# A nanobody against a surface of mixed polarity

A binder to the response regulator receiver protein of Arcanobacterium haemolyticum faced a site where a tryptophan and several aliphatic side chains lay among lysines and carboxylates. Nonpolar surface generally benefits from burial, whereas charged groups resist losing their water unless offered another partner.

Target sequence: MDTTKKILVYSDNSDVRESVKRAVGRKVGHTSTPIEWVEGATPDGTILKIREAEEACEPFDLLILDAETPKLGGIGLGKMVRDEINEEIPYIVLIARPQDEWLARVARPEAILNYPTDLPQLTTSVESLIG

Starting nanobody: QVQLQESGGGLVQAGGSLRLSCAKSGRTSGNYIMGWFRQAPGKEREFVAAIEGRPDRTNYADSVKGRFTILRDKGMNTAYLQMNSLEPEDTAVYYCAAAFFDFSRLILDLFWGQGTQVTVSS

Predicted starting complex, target first:
């Protein structure tokens, strides 16, 4: 069926996006399933990409959302997607400050990881959610 | 501009109860997620409880589950924290927080109160 998993990484910081892609790699965990990476840097551009994927009937398999992104941030983006676009898309929120965990929990992501501390765990989370 | 005002703090003996209130004023429309944090001397501010939406969905820190209950009035302008079975370790300044997800402007706004002292004596 679908032999490629499509993952969106959302952050205004290109170093964060590259670190996430490097940590996860080009395959889902220890499987042979390839990953198609899509990057989002702004709330507007990222929401547009997600909506276009919905319209094409090829929704993202996973979102990885940096809470430190300005304006809506990863927490706000995840909540908007779930509330207004597609409640079925799993997402992971990356936080930098422990005090942001409460707000991330309200958005109900599949996982909340500390960036950069929990990057080693990211691959495991990805395989668990879409592997 | 949103303003948050906490009340209900004070001194209580261990095993006792207190109910904190947080009144939200200023911008009164829209959906707000309200929560409580606390900060003991020399420690980082830590999450206590949050309530969101309709119907109300709640989240609690592990350290307070079963003892604390967060509530919100129908007008969604006041949040309460019912604190039962209080222990000296619950002594802290308690802060109210409110978060507004503005999807039309694509902004997440976060507001904090001034804090109210809770002291639990042995």
């Amino acid at each position: 069926m679908d032999t490629t998993k499509k993952i969106l990484v959302y952050s205004d910081n290109s170093d964060v996006r590259e670190s996430v892609k490097r940590a996860v790699g080009r395959k889902v965990g220890h499987t042979s399933t390839p990953i198609e990476w899509v990057e989002g840097a702004t709330p507007d551009g990222t929401i547009l990409k997600i909506r276009e994927a919905e319209e094409a009937c090829e929704p993202f398999d996973l979102l990885i959302l940096d809470a430190e992104t300005p304006k809506l941030g990863g927490i706000g983006l995840g909540k908007m997607v779930r509330d207004e676009i597609n409640e079925e898309i799993p997402y992971i929120v990356l936080i930098a400050r422990p005090q942001d965990e409460w707000l991330a929990r309200v958005a109900r992501p599949e996982a909340i990881l500390n960036y950069p501390t929990d990057l080693p765990q990211l691959t495991t989370s990805v395989e668990s959610l879409i592997g | 501009q949103v303003q948050l005002q906490e009340s209900g703090g004070g001194l209580v003996q261990a095993g006792g109860s207190l109910r904190l209130s947080c009144a939200k004023s200023g911008r009164t429309s829209g959906n707000y997620i309200m929560g409580w944090f606390r900060q003991a001397p020399g420690k980082e501010r830590e999450f206590v409880a949050a309530i969101e939406g309709r119907p109300d969905r709640t989240n609690y820190a592990d350290s307070v589950k079963g003892r604390f209950t967060i509530l919100r009035d129908k007008g969604m302008n006041t949040a309460y924290l019912q604190m039962n079975s209080l222990e000296p370790e619950d002594t802290a300044v308690y802060y109210c927080a409110a978060a507004f997800f503005d999807f039309s402007r694509l902004i997440l706004d976060l507001f904090w109160g001034q804090g109210t002292q809770v002291t639990v004596s042995s």

All structures and binding outcomes here were predicted, and none was measured. Residues were numbered sequentially along each chain, without an antibody scheme. Each round was built on the running best and compared with it.

## The center of the site and target Lys79

With Phe101Trp/Phe103Met, both in CDR3, the binder was expected to bind far less tightly. Binder Phe101 had rested against target Ile75, Gly76, Lys79 and Leu103, and binder Phe103 against target Leu72, Lys79, Met80 and Glu84. The variant could not be placed reliably, so crowding by the indole and loss of ring packing at 103 remained conjectures.

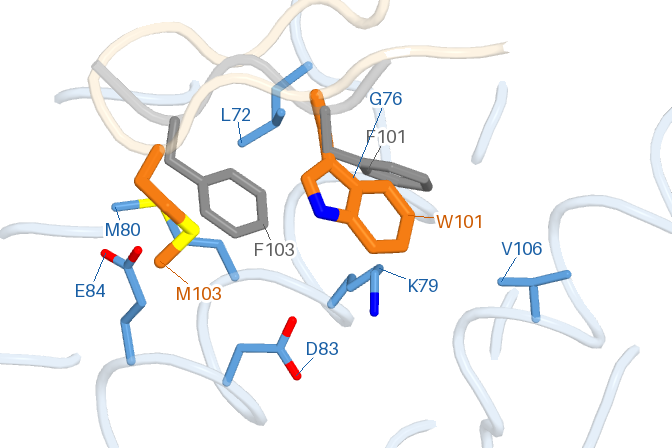
Phe101Trp/Phe103Met is laid onto the earlier pose near target Gly76, Lys79 and Met80, with old side chains gray, new ones orange and target residues blue. Here and below, any dashes link polar atoms that lie close in one sampled model; a bond that most other predictions lack is treated as absent in the text.

The next change was Glu52Arg/Leu106Phe, and its predicted effect was a far looser hold. In CDR2, Glu52 had formed a salt bridge with target Lys79, while CDR3 Leu106 had covered target Pro43, Asp44, Ile47, Leu72 and Met80. No dependable pose emerged. Reversing a charge beside the lysine was a plausible cost, inseparable here from the added bulk at 106.

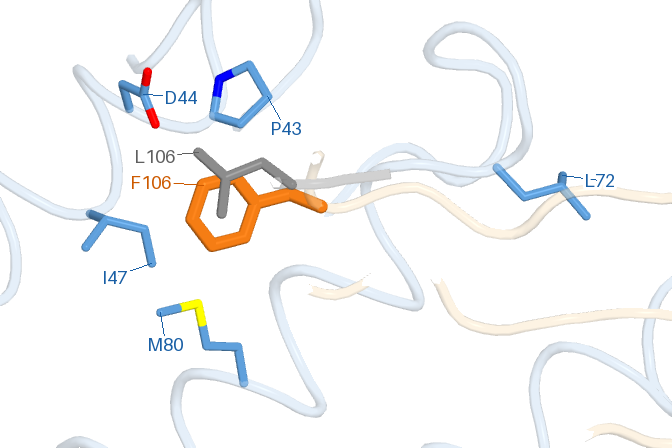
Leu106Phe is shown among target Pro43, Asp44, Ile47, Leu72 and Met80.

For the binder carrying Ile33Val/Arg54Gly, predicted association was favored over the running best. In CDR1, Ile33 had touched target Val106; valine touched target Trp102 as well. CDR2 position 54 made no lasting contact in either form, and binder Glu52 lost its salt bridge. A smaller branched residue may have fitted the nonpolar patch better, but neither replacement was tested alone. Both were carried forward.

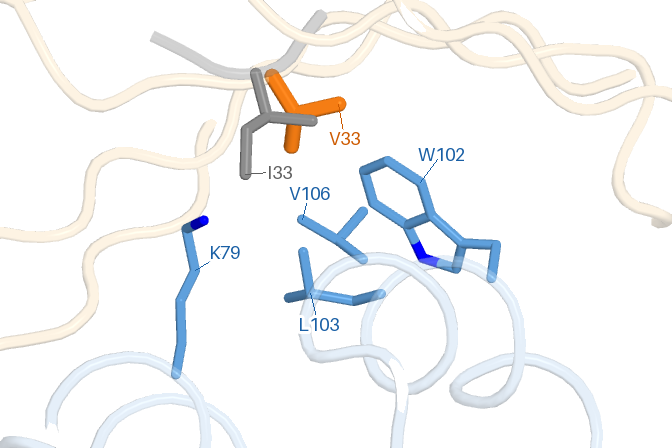
Ile33Val is shown beside target Trp102, Leu103 and Val106.

When Phe103Tyr/Ile107Leu was modeled, the complex was stabilized. Binder Tyr103 kept most of the ring packing and added hydrogen bonds to target Asp83 and the backbone of target Lys79, suggesting that a hydroxyl suited this polar edge. CDR3 Leu107 settled against target Lys71, which isoleucine had only grazed, and binder Asn31 gained hydrogen bonds to target Lys79 and Asp83. This became the running best.

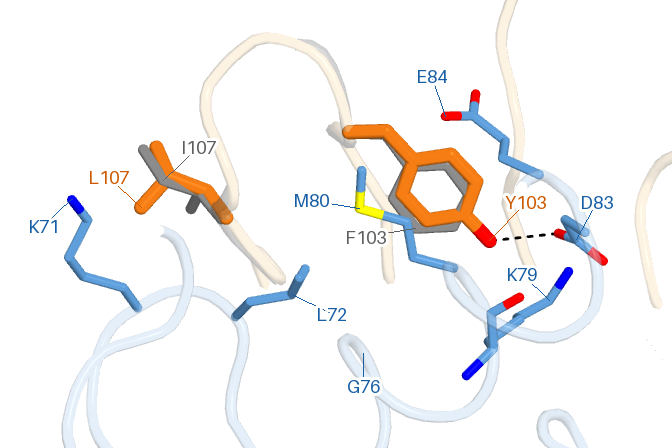
Phe103Tyr/Ile107Leu is shown with target Lys71, Lys79, Met80 and Asp83.

## CDR2 and the CDR3 leucines

Far weaker binding was computed for Arg57Tyr/Leu106Asp. CDR2 Arg57 had lain against target Arg108 despite their like charges. Binder Leu106 had contacted target Pro43, Asp44 and Met80, with a main-chain hydrogen bond to target Leu72. The variant found no convincing position, perhaps because a carboxylate was ill suited to a largely nonpolar patch beside another acid.

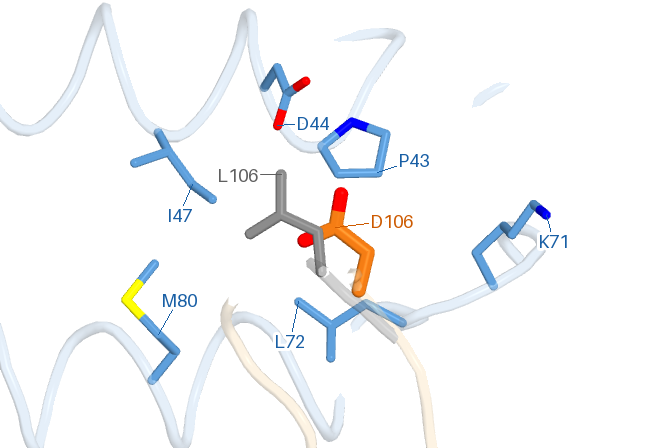
Leu106Asp is shown near target Pro43, Asp44, Leu72 and Met80.

The modeled complex bearing Glu52Asp/Pro55Ser was likely tighter than that of the running best. Binder Asp52 regained the salt bridge to target Lys79 and stayed against target Val106, although it approached the like charge of target Asp83. Position 55, also in CDR2, had no stable contact before or after. Binder Val33 shifted from target Trp102 to Leu103, and binder Tyr103 lost its bond to the target backbone. The shorter acid may have placed its charge better, or serine may have relaxed the loop. Both were kept.

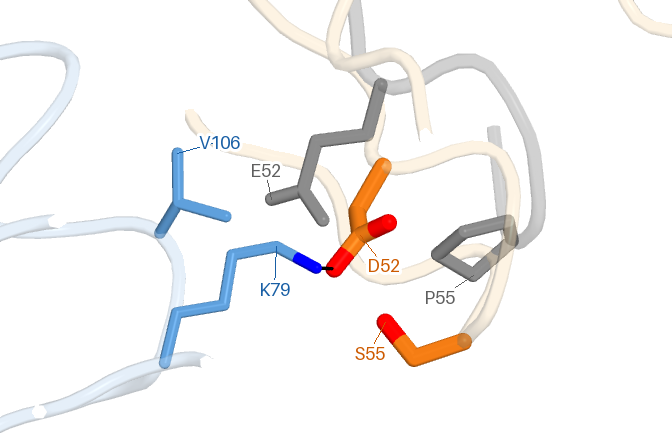
Glu52Asp/Pro55Ser is shown with target Lys79 and Val106.

With Asn31Ser/Leu108Ala, the binder was expected to bind less tightly. In CDR1, Asn31 by then had no steady partner, whereas serine hydrogen-bonded to target Lys79. Binder Ala108 made a main-chain bond to target Lys71 but gave up leucine's packing against target Leu72 and Ile75. The new bonds apparently did not repay the lost nonpolar contact.

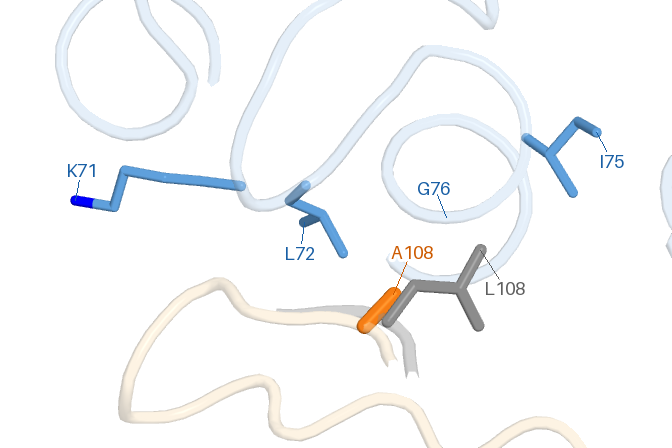
Leu108Ala is shown beside target Lys71, Leu72 and Ile75.

## The CDR3 rings and their neighbors

The change to Phe101Ser/Leu108Phe left the predicted hold far looser. Binder Phe101 had covered target Gly76, Lys79 and Leu103, and binder Leu108 had met target Leu72 and Ile75. No trustworthy arrangement was found. Glycine leaves room on a helix for a ring to lie close, and serine probably could not fill it, though the bulk at 108 may also have contributed.

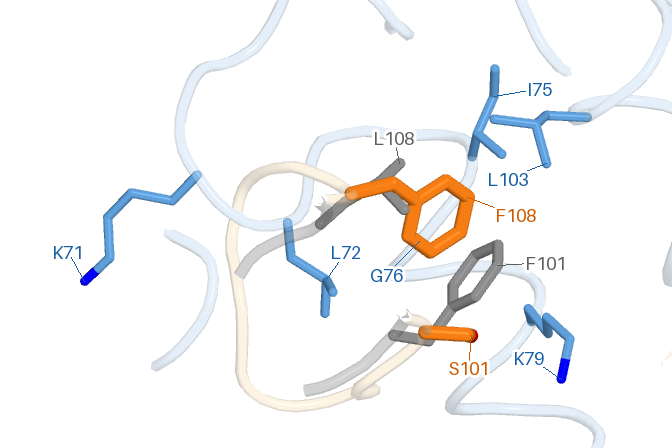
Phe101Ser/Leu108Phe is laid onto the earlier pose near target Leu72, Ile75, Gly76 and Leu103.

For the binder carrying Gly35Ser/Tyr103Phe, computed association was strongly disfavored. CDR1 Ser35 pressed against target Trp102, which glycine had scarcely reached, while binder Ala97 lost that tryptophan and binder Val33 lost target Leu103. Binder Phe103 still packed but lacked tyrosine's hydrogen bonds to target Lys79 and Asp83. Either crowding or the missing hydroxyl could have been responsible.

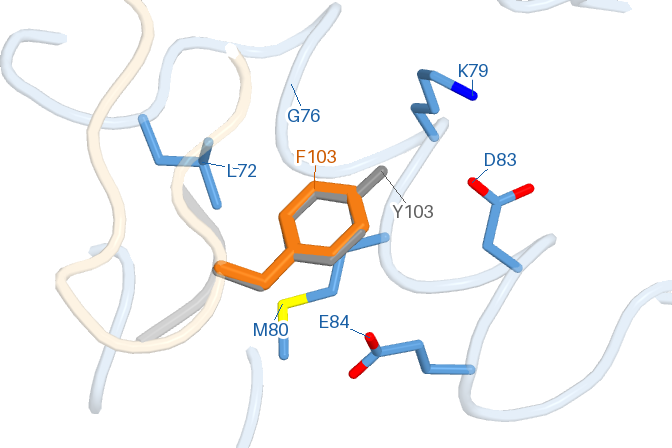
Tyr103Phe is shown with target Lys79, Met80, Asp83 and Glu84.

When Tyr103Arg/Leu107Ala was modeled, the complex was greatly destabilized. Binder Arg103 formed a salt bridge with target Glu84 but lost the hydrogen bonds to target Lys79 and Asp83, and binder Ala107 only brushed target Lys71 and Leu72. The new ion pair seemed a poor exchange for these combined losses.

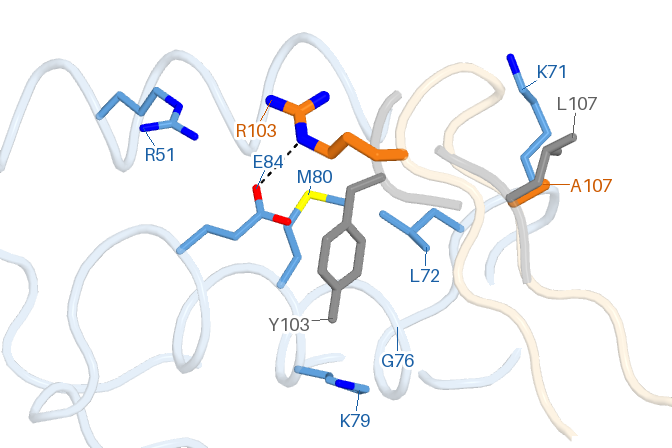
Tyr103Arg/Leu107Ala is shown with target Lys71, Lys79, Met80 and Glu84.

Much weaker binding was computed for Ala50Thr/Leu106Val. CDR2 position 50 touched target Trp102 in both forms. Binder Val106 kept the main-chain bond to target Leu72 but no longer reached target Asp44 or Met80. Binder Val33 and Ala97 also lost target Leu103 and Trp102, respectively. Valine may have been too short, threonine too large, or both.

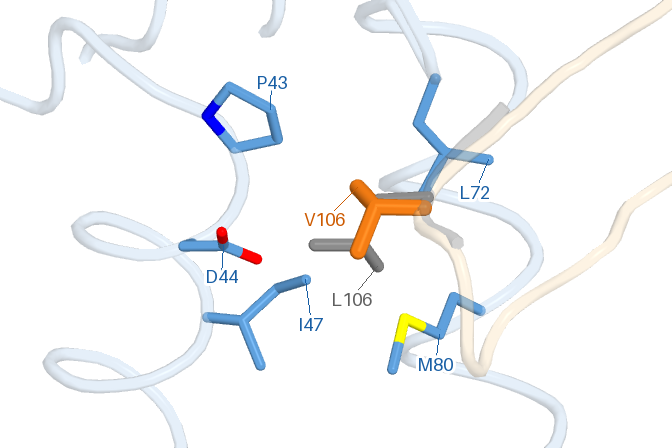
Leu106Val is shown among target Pro43, Asp44, Leu72 and Met80.

## The target loops at Lys71 and Arg108

The modeled complex bearing Arg57Tyr/Leu107Glu was likely no different in stability, so the running best stood. Binder Tyr57 removed the like-charge pairing and lay against target Val106 and Arg108. Binder Glu107 touched target Lys71 as leucine had, without forming a salt bridge. The better-matched charges brought no evident gain.

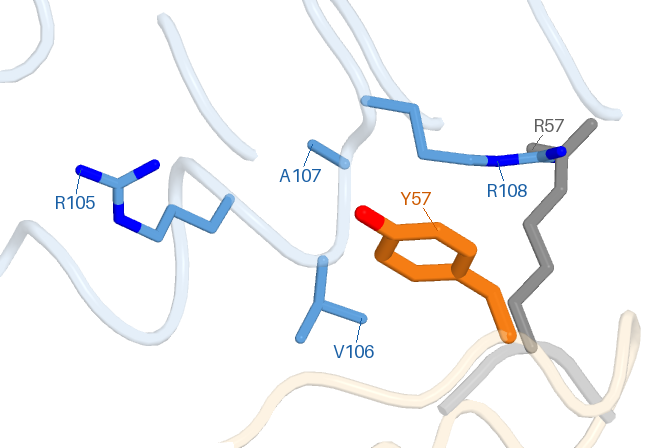
Arg57Tyr is shown near target Val106 and Arg108.

With Arg57Tyr/Leu107Arg, the binder was expected to bind about as tightly as the running best. Tyrosine repeated its contacts, while binder Arg107 merely skimmed target Lys71 and Leu72. Position 107 thus appeared to accept either charge. Tolerance of Tyr57 in both rounds also cast suspicion on the aspartate in Arg57Tyr/Leu106Asp.

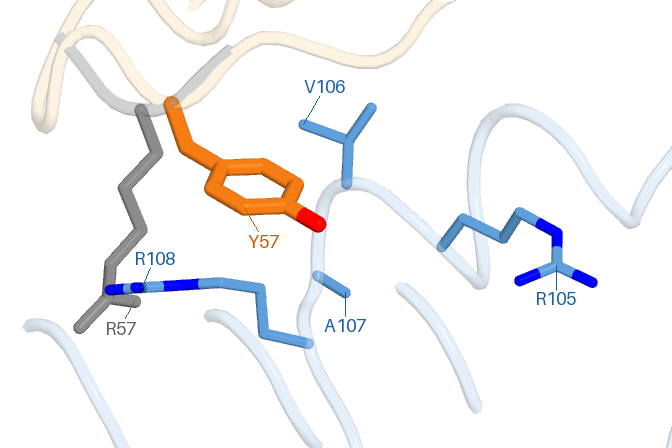
Arg57Tyr is shown alongside target Arg105, Val106, Ala107 and Arg108.

The change to Arg57Ile/Leu107Phe made the predicted hold neither tighter nor looser. Binder Ile57 and Phe107 met target Arg108 and Lys71, respectively, like their predecessors. Binder Tyr103 added packing against target Lys79, and binder Leu106 against target Ile47, to no apparent advantage. The running best was retained.

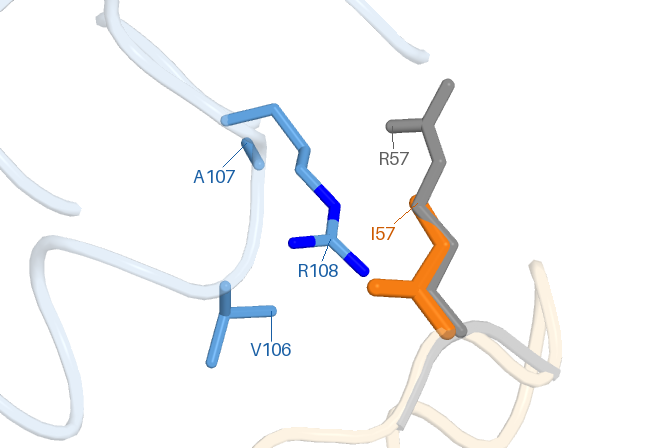
Arg57Ile is shown near target Val106, Ala107 and Arg108.

## The nonpolar patches at target Trp102 and Leu72

For the binder carrying Val33Lys/Ala97Lys, predicted association was on par with the running best, which stayed in place. Binder Lys33 kept valine's contacts and added packing and a hydrogen bond to the backbone of target Trp102. CDR3 Lys97 touched that tryptophan as alanine had. Binder Asp52 lost its salt bridge and its contact with target Val106, and binder Phe101 traded target Leu103 for Val106. The lysines' methylene chains probably served as nonpolar surface, with gains and losses roughly balancing.

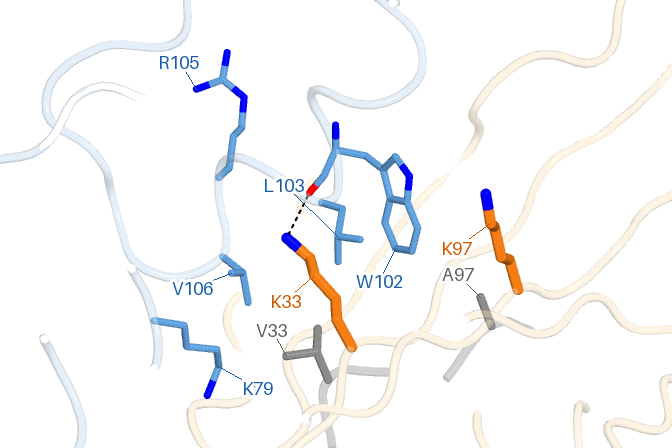
Val33Lys/Ala97Lys is shown with target Lys79, Trp102, Leu103 and Val106.

When Gly35Leu/Tyr103Asn was modeled, the complex was severely destabilized, and its geometry became uncertain. Binder Gly35 had sat just within reach of target Trp102, where leucine may not have fitted. Asparagine could offer hydrogen bonds, but probably lacked tyrosine's reach and its broad contact with target Met80, Asp83 and Glu84.

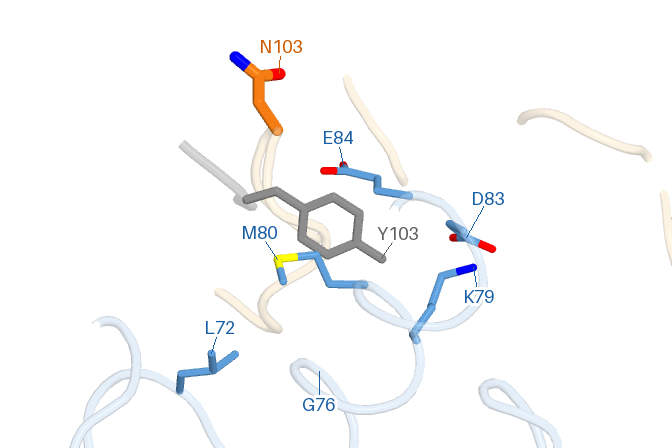
Tyr103Asn is shown with target Lys79, Met80, Asp83 and Glu84.

Weaker binding was computed for Leu106Phe/Leu108Phe. Binder Phe106 preserved leucine's contacts and added target Ile47, whereas binder Phe108 left target Leu72 and Ile75 for target Leu103. That displacement offered a plausible explanation, although neither ring was tested alone.

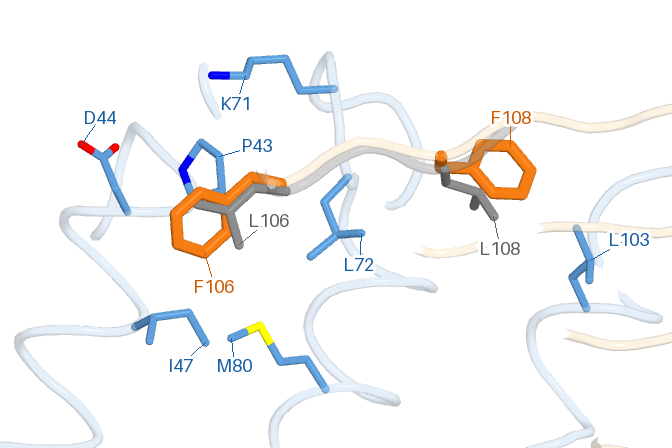
Leu106Phe/Leu108Phe is shown among target Pro43, Ile47, Leu72, Met80 and Leu103.

## The interface as a whole

The best design came from the sixth round and carried Ile33Val/Glu52Asp/Arg54Gly/Pro55Ser/Phe103Tyr/Ile107Leu. It was predicted to bind far better than the starting nanobody, with a confidently modeled interface.

Final sequence: QVQLQESGGGLVQAGGSLRLSCAKSGRTSGNYVMGWFRQAPGKEREFVAAIDGGSDRTNYADSVKGRFTILRDKGMNTAYLQMNSLEPEDTAVYYCAAAFFDYSRLLLDLFWGQGTQVTVSS

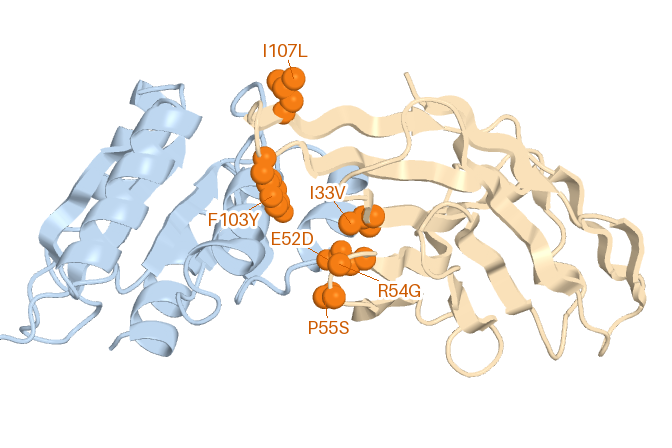
The final complex is shown with the target pale blue, the binder pale orange and side chains that differ from the start as orange spheres.

The predictions favored closely fitted nonpolar side chains in CDR3: Phe101 over target Gly76, Leu106 against target Pro43 and Met80 with a main-chain bond to target Leu72, and Leu108 against target Leu72 and Ile75. Binder Phe37, Phe47, Ala50, Ala97 and Leu110 surrounded target Trp102, and binder Val33 met target Leu103 and Val106. At the polar edge, the preferred binder residues were a tyrosine at 103, bonding to target Lys79 and Asp83, and a short acid at 52, paired with the same lysine. Binder positions 57 and 107 tolerated varied chemistry.

Because replacements came in pairs, individual liabilities remained inferences. Within that limit, the predictions favored a binder that avoided resizing residues 101, 106 and 108, replacing Tyr103, enlarging Gly35 or Ala50, or placing an acid at 106 or a positive charge at 52.